Nanobody design against a stress-response A/B barrel protein from Kwoniella

The target was a stress-response A/B barrel domain-containing protein from Kwoniella, possibly a single domain of it. The site took in a helical stretch rich in acidic residues, a neighbouring loop and part of the beta sheet. All structures and binding outcomes here were computed, and none was measured in an experiment.

Target sequence: MVVYHIVAFKTKSAAGLEPLRQGFLALPEKCLHPKTGKPYITIARGGKQISSEGKDRGMQVCFVMEFENEDDLAYYIDEDPVHEKFKKQAGGEWDVLDVVAMDFNQGVY

Starting binder, a 123-residue nanobody numbered sequentially along its chain: EVQLVESGGGLVQAGGSLRLSCAASGFKFHISVMGWYRQAPGKQRVVVASIGVVGNTKYSNSVKGRFTISRDNAKNTVYLQMNSLKPEDTAVYYCAKITSRWDIPGFETKIYWGQGTQVTVSS

Computed backbone of the complex, before any changes:
Amino acid sequence: MVVYHIVAFKTKSAAGLEPLRQGFLALPEKCLHPKTGKPYITIARGGKQISSEGKDRGMQVCFVMEFENEDDLAYYIDEDPVHEKFKKQAGGEWDVLDVVAMDFNQGVY
Amino acid sequence: EVQLVESGGGLVQAGGSLRLSCAASGFKFHISVMGWYRQAPGKQRVVVASIGVVGNTKYSNSVKGRFTISRDNAKNTVYLQMNSLKPEDTAVYYCAKITSRWDIPGFETKIYWGQGTQVTVSS
Repeated sequence: MVVYHIVAFKTKSAAGLEPLRQGFLALPEKCLHPKTGKPYITIARGGKQISSEGKDRGMQVCFVMEFENEDDLAYYIDEDPVHEKFKKQAGGEWDVLDVVAMDFNQGVY
Repeated sequence: EVQLVESGGGLVQAGGSLRLSCAASGFKFHISVMGWYRQAPGKQRVVVASIGVVGNTKYSNSVKGRFTISRDNAKNTVYLQMNSLKPEDTAVYYCAKITSRWDIPGFETKIYWGQGTQVTVSS
């Protein structure tokens, strides 16, 4: 069943946002499945937080990814070396202070 | 809550074999990275083997070719087949659930441990 992965970030300063955006949107091309050697992130989209409702909790950018199944998402989260490097860069180089992540299947409540 | 219960340890002669089992509960086993660690007396706990979601395995150099990690997702169980055992393999062996986290405060890598099972290899 297709899984949607929503992630939002907060950085210490605006200087971290551009490299974070570039690094995140490069993941679909760089992350390769360990069995097939091919890309496995089917969709990645994102944008700057623009809501005026005051409910963003300080998050500045938000991204949506799509995976064919829960196993591919779990590999991405816990094992993919490209994603591991991205996570270290986010906290170390781009000053990410907080992350919100949510996963769901369409129409499952 | 994460629960990991090891079994299968014991006393064995050098050159012998043992199979360790780890029964897991309290989490979605089939999407979790599982591993075995060991701690010899007076030493740090170190990784022995790990097995990923798609069945990909990793081994420490000291056990490659002798130990095999496997999993049975239907039984929520991870195994360590230990062959050609040496006195140097004597340790408490721990089952582990391994999570990767962000490099930010409050999101550090977390490893969940079992209680451990003693393996003693005699000459």

Each step applied one or more swaps to the baseline, the best binder so far.

Step 1 tried H30N/N56K/R101Y. Binder N56 in CDR2 had hydrogen-bonded to target E79, while H30 in CDR1 grazed target E70 and D71, and R101 in CDR3 grazed target K87. The predicted effect was unfavorable for binding. The variant could not be placed reliably on the target, and no single swap could be blamed.

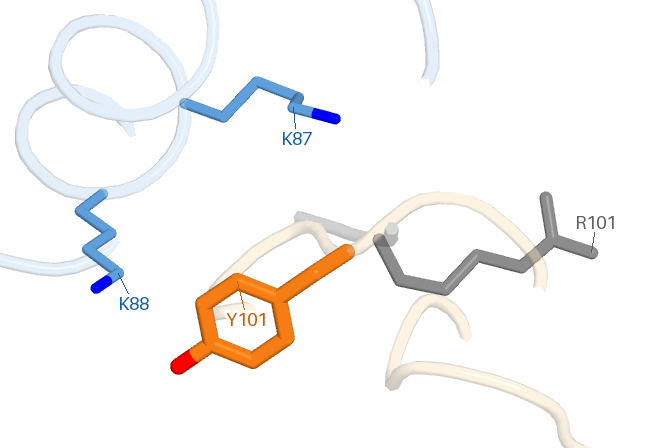
R101Y near target K87 and K88, with the old side chain gray, the new one orange and target residues blue. Here and below, any dashes link polar atoms that lie close in one sampled model; the text follows the consensus of the predictions, so the two can differ.

Step 2 tried V54Y/I104F/F107W. Binder V54 in CDR2 had rested on target loop residues P34 and K35, with a backbone hydrogen bond to K35. In CDR3, I104 had lain against target V96, and F107 had skimmed target D98 and V99. All told, the variant was predicted to bind far more strongly, and it became the baseline.

Y54 spread across target H33, P34, K35, D71, D72 and Y75, hydrogen-bonding to the side chain and backbone of D72. F104 lay along target strand residues L97, D98 and V99, and W107 met target K87 and K88. The larger rings probably covered more surface, outweighing contacts lost by binder S100 and W102, though this step could not divide the credit.

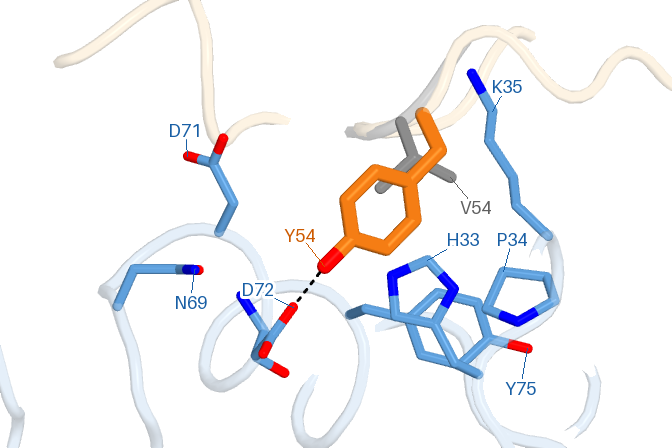
V54Y among target H33, P34, K35, D71, D72 and Y75.

Step 3 tried Y54S/G106A/W107F. Binder Y54 had spanned the target's loop and helix, G106 had brushed target G91, and W107 had leaned on target K87 and K88. Under these swaps, predicted affinity moved sharply downward. No dependable binding pose emerged. Losing the ring at position 54 was a plausible cause, but it came with two other changes.

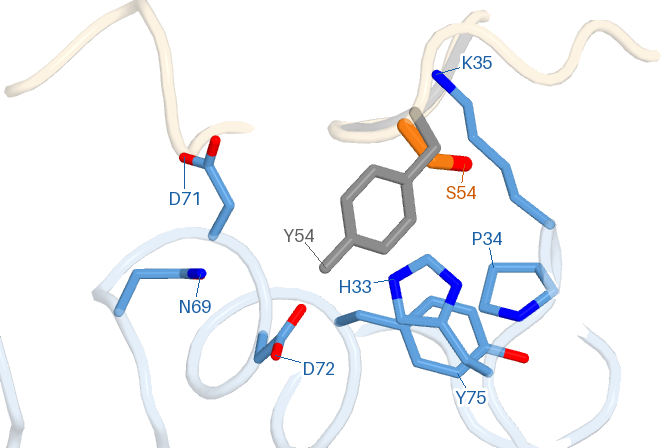
Y54S beside target H33, P34, K35, D72 and Y75.

Step 4 tried V33A/Y54F. Binder V33 in CDR1 had touched target E79, and Y54 had hydrogen-bonded to target D72. Carrying these swaps, the modelled complex appeared about as stable as the baseline, which was kept. A33 still reached target E79. F54 lost target D72 but kept its other packing partners and made a backbone hydrogen bond to target K35, suggesting that the ring mattered more than the hydroxyl.

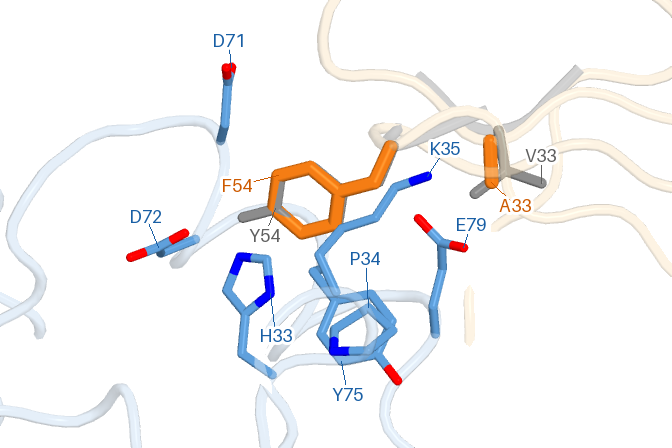
Y54F and V33A with target H33, P34, K35, D72, Y75 and E79.

Step 5 tried N56D, putting an acid in place of the binder amide that hydrogen-bonded to target E79. The computed binding verdict was neutral, and the baseline stood. D56 lost that bond and only grazed target P34, while binder Y54 gained a hydrogen bond to target H33. The original bond seemed dispensable, or its loss was offset.

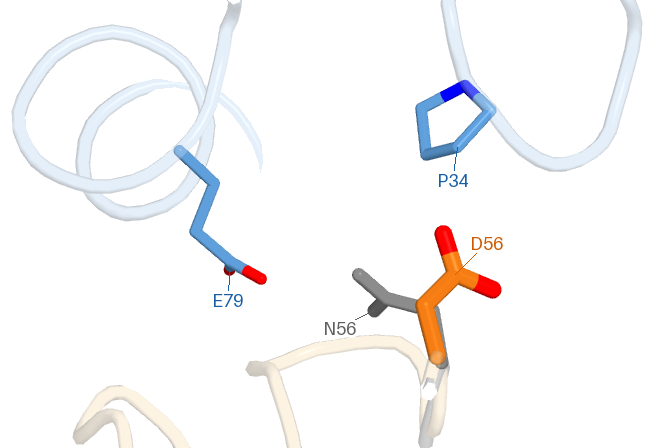
N56D near target P34 and E79.

Step 6 tried K28R/F104H/W107Q. Binder K28 in CDR1 had formed a salt bridge with target E70, F104 had covered target L97 to V99, and W107 had met target K87 and K88. Predicted affinity held roughly steady, and the swaps were not kept. R28 preserved the salt bridge, H104 made only faint contact with target L97, and Q107 lay against target E84 and K87. Binder P105 also settled on target G91. Neither replaced aromatic residue therefore looked essential.

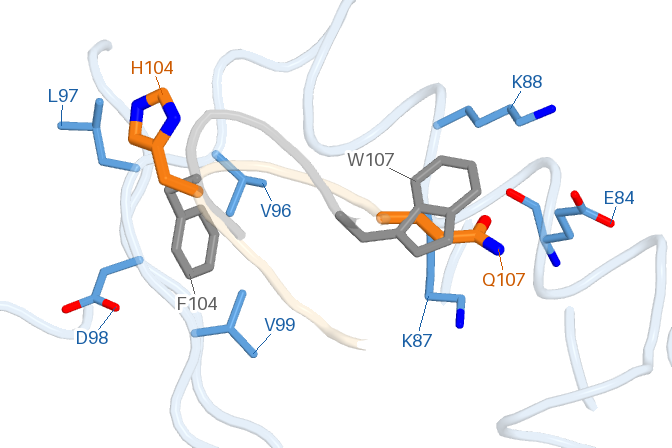
F104H and W107Q with target E84, K87, K88 and V96 to V99.

Step 7 tried N56S, shortening the binder side chain that hydrogen-bonded to target E79. The predicted effect was favorable for binding, and the swap joined the baseline. S56 scarcely reached that glutamate, binder Y54 gained a hydrogen bond to target H33, and F104 lost target D98. A small, uncharged residue may have suited this acidic neighbourhood, but the contacts did not fully explain the gain, since N56D had produced the same new bond.

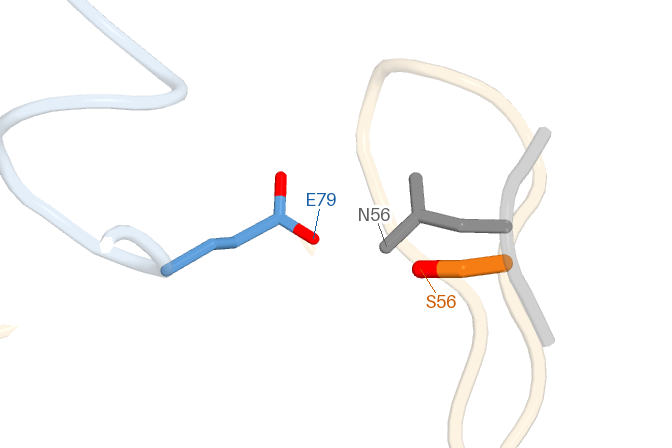
N56S beside target E79.

Step 8 tried Y54T/F104G/W107F. Binder Y54 had been hydrogen-bonded to target H33 and D72, with F104 on target L97 and W107 on target K87. Overall, this variant was expected to bind far more weakly. Its position on the target was uncertain. Removing rings from both CDR2 and CDR3 probably cost packing, and the earlier tolerance of F104H pointed more toward position 54.

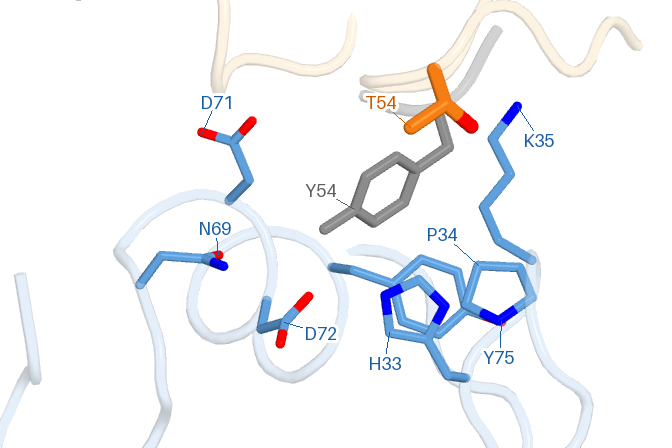
Y54T laid onto the earlier design's pose, with target H33, P34, K35, D72 and Y75.

Step 9 tried Y54S alone, at the binder residue lying between target loop residues H33 to K35 and helix residues D71, D72 and Y75. Under Y54S, computed affinity moved steeply downward. Again no reliable pose formed. This swap was enough by itself for a large loss, probably because serine offered a hydroxyl without the reach or flat surface of a ring.

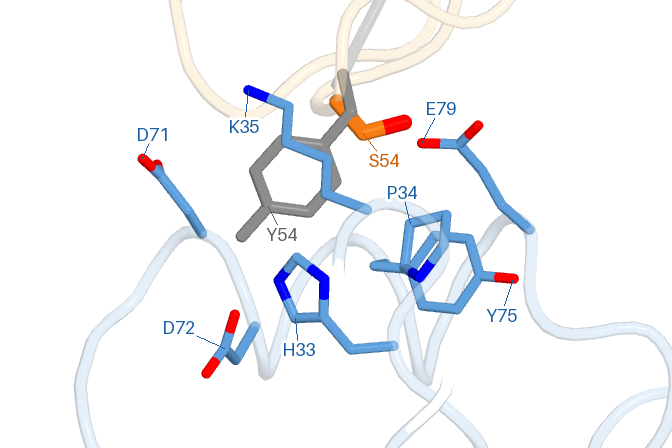
Y54S among target H33, P34, K35, D71, D72 and Y75.

Step 10 tried H30R/W107F. In this baseline, binder H30 had hydrogen-bonded to target E70, and W107 had rested on target K87. With both swaps, the modelled complex looked about as stable as the baseline, which stayed. R30 formed salt bridges with target E70 and D71, and F107 touched target E84, K87 and K88. Binder F104 regained target D98 and V99, while I31 lost target A74. Salt bridges on a surface compete with water, which may explain why these brought no evident gain.

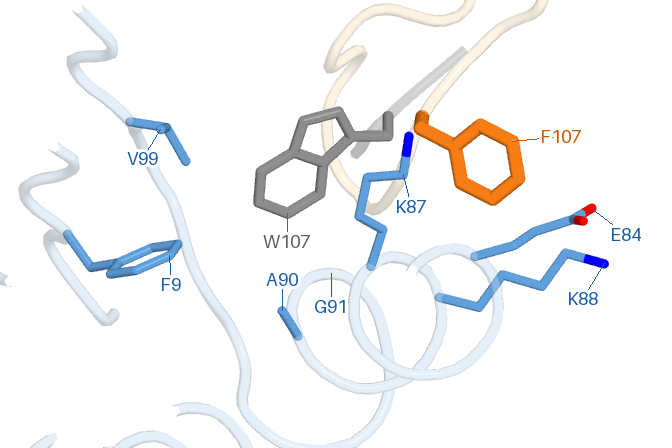
W107F near target F9, E84, K87, K88, A90 and V99.

Step 11 tried Y54D, exchanging the binder ring that lay against target P34, D71 and Y75 for a short acid. The predicted verdict on binding was strongly unfavorable. No trustworthy arrangement of the complex was found. Aspartate probably gave up the ring's packing, and its charge may also have been repelled by target D71 and D72.

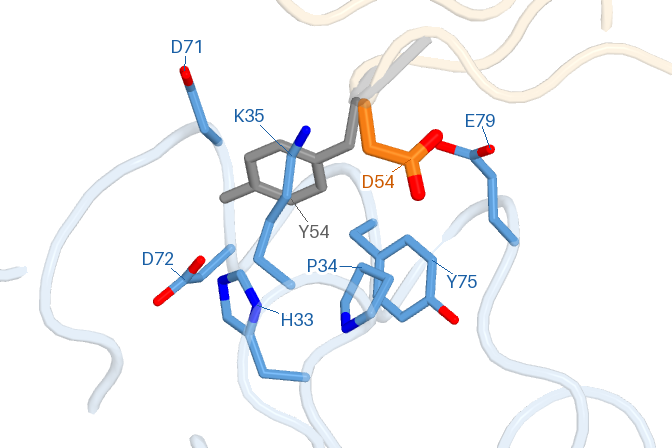
Y54D laid onto the earlier design's pose, with target H33, P34, K35, D71, D72 and Y75.

Step 12 tried H30S/S100Y/F104V. Binder S100 in CDR3 had made a backbone hydrogen bond to target D78 and another hydrogen bond to target K87. H30 had bonded to target E70, and F104 had touched target L97. Predicted affinity for the target went down. Y100 kept the backbone bond but traded target K87 for packing and a hydrogen bond at E84. S30 had no lasting contact and V104 hardly reached target L97, although binder K28 added packing on target E70. Any of the three swaps could have contributed.

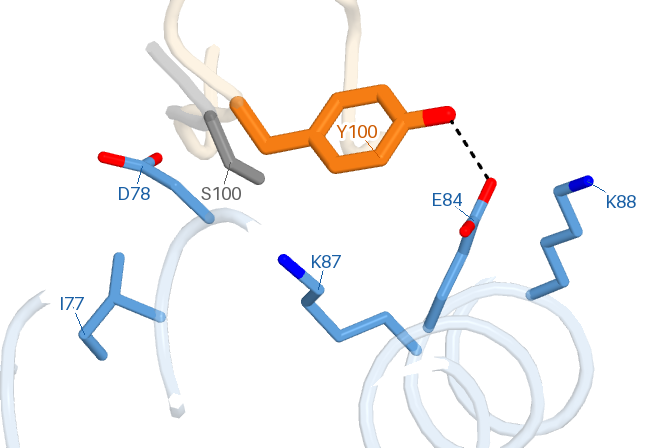
S100Y among target I77, D78, E84, K87 and K88.

Step 13 tried F29L/D103K, in CDR1 and CDR3. Neither binder residue had held a consistent target contact in the baseline. The computed effect was favorable for binding, and both swaps were carried forward. The new residues made no lasting contact either, though binder V53 gained packing on target A74. The contacts explained little. Altered loop shape or a better charge match to the acidic site was possible, and neither swap was tested alone.

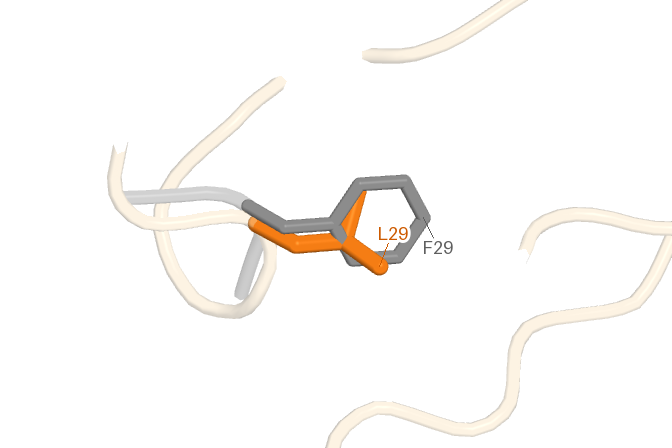
F29L, with no target residue close enough to be drawn.

Step 14 tried G52K/S100Q. Binder G52 in CDR2 had lightly touched target E79, and S100 had bonded to target D78 and K87. Taken together, the swaps gave a variant predicted to bind far more weakly. K52 and its neighbour V53 pressed against target E79. Q100 kept the backbone bond and lay against target D78 but lost the bond to K87, while binder W107 left target F9. Crowding at either formerly small position was a possible cause.

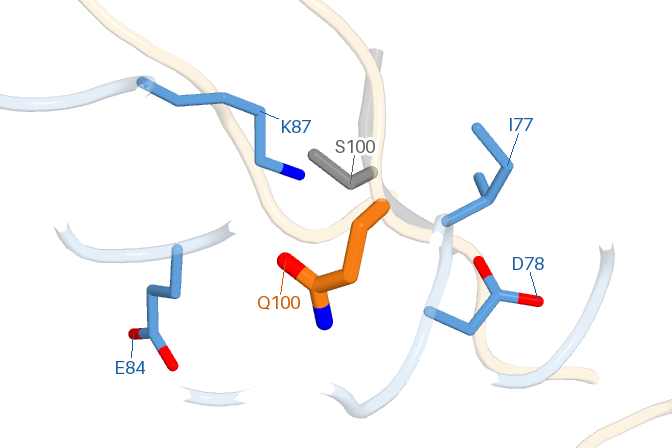
S100Q beside target I77, D78, E84 and K87.

Step 15 tried S100F alone, at the same binder serine bonded to target D78 and K87. Under S100F, modelled affinity moved far downward. F100 retained the backbone bond and leaned on target D78, but had no hydroxyl to offer K87. Binder Y54 also lost its hydrogen bond to target H33. All three larger residues tried at position 100 had lost the bond to target K87, suggesting a spot suited to a small polar side chain.

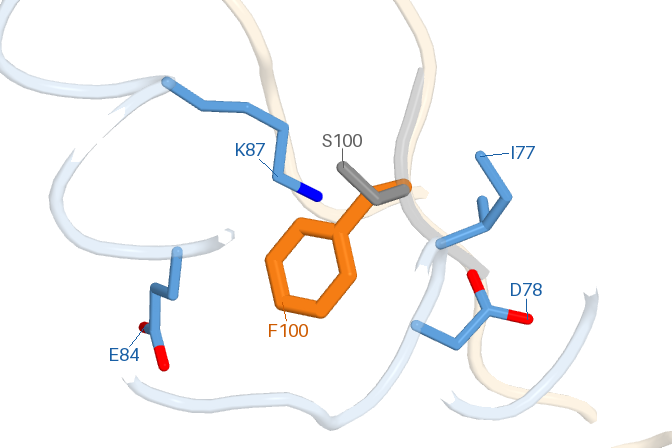
S100F beside target I77, D78, E84 and K87.

Step 16 tried Y54I. The binder tyrosine had bridged the target's loop and helix, hydrogen-bonding to target H33, D72 and the backbone of D71 and D72. Carrying Y54I, the modelled complex appeared far less stable than the baseline. I54 touched only target P34 and K35, much like the starting valine. Hydrophobicity alone seemed insufficient without a ring long enough to reach the helix.

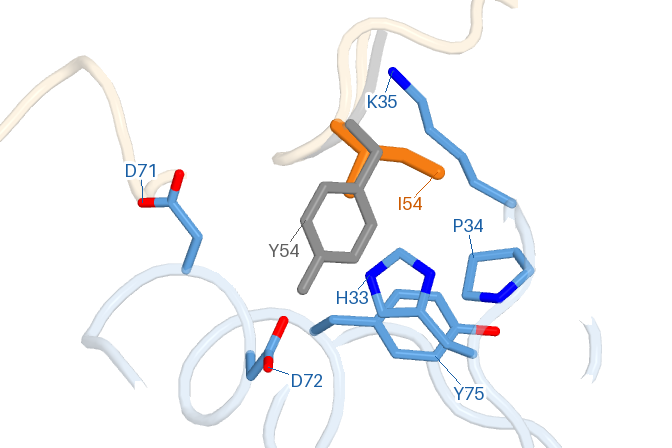
Y54I among target H33, P34, K35, D71, D72 and Y75.

The best design came from step 13 and carried F29L/V54Y/N56S/D103K/I104F/F107W. It was predicted to bind far better than the starting nanobody, with moderate confidence in the modelled interface.

Final sequence: EVQLVESGGGLVQAGGSLRLSCAASGFKLHISVMGWYRQAPGKQRVVVASIGVYGSTKYSNSVKGRFTISRDNAKNTVYLQMNSLKPEDTAVYYCAKITSRWKFPGWETKIYWGQGTQVTVSS

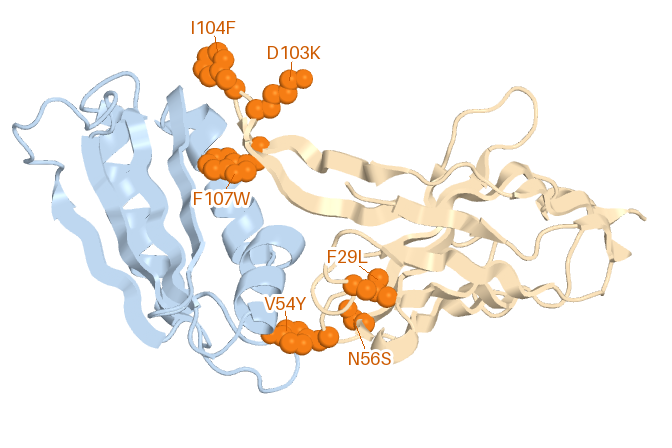
The whole final complex, with the target pale blue, the binder pale orange and side chains that differ from the start as orange spheres.

The predictions most clearly favored an aromatic ring at binder position 54, joining the target's H33 to K35 loop to the helix around D71 and Y75. Tyrosine and phenylalanine both served. They also favored serine at binder position 100, bonded to target D78 and K87, and serine over asparagine or aspartate at 56. Binder L29 and K103 were favored as a pair, for unclear reasons.

Around these, binder K28, I31, V33, V53 and T99 met the target's acidic helix, W102 and F104 lay along the strand around target L97, and W107 touched target F9, K87, A90 and V99. Binder positions 28, 33, 104 and 107 tolerated some variation. The predictions argued against small, acidic or branched aliphatic residues at 54 and bulky ones at 100. Lysine at 52 or 56 remained suspect, having been tried only alongside other swaps.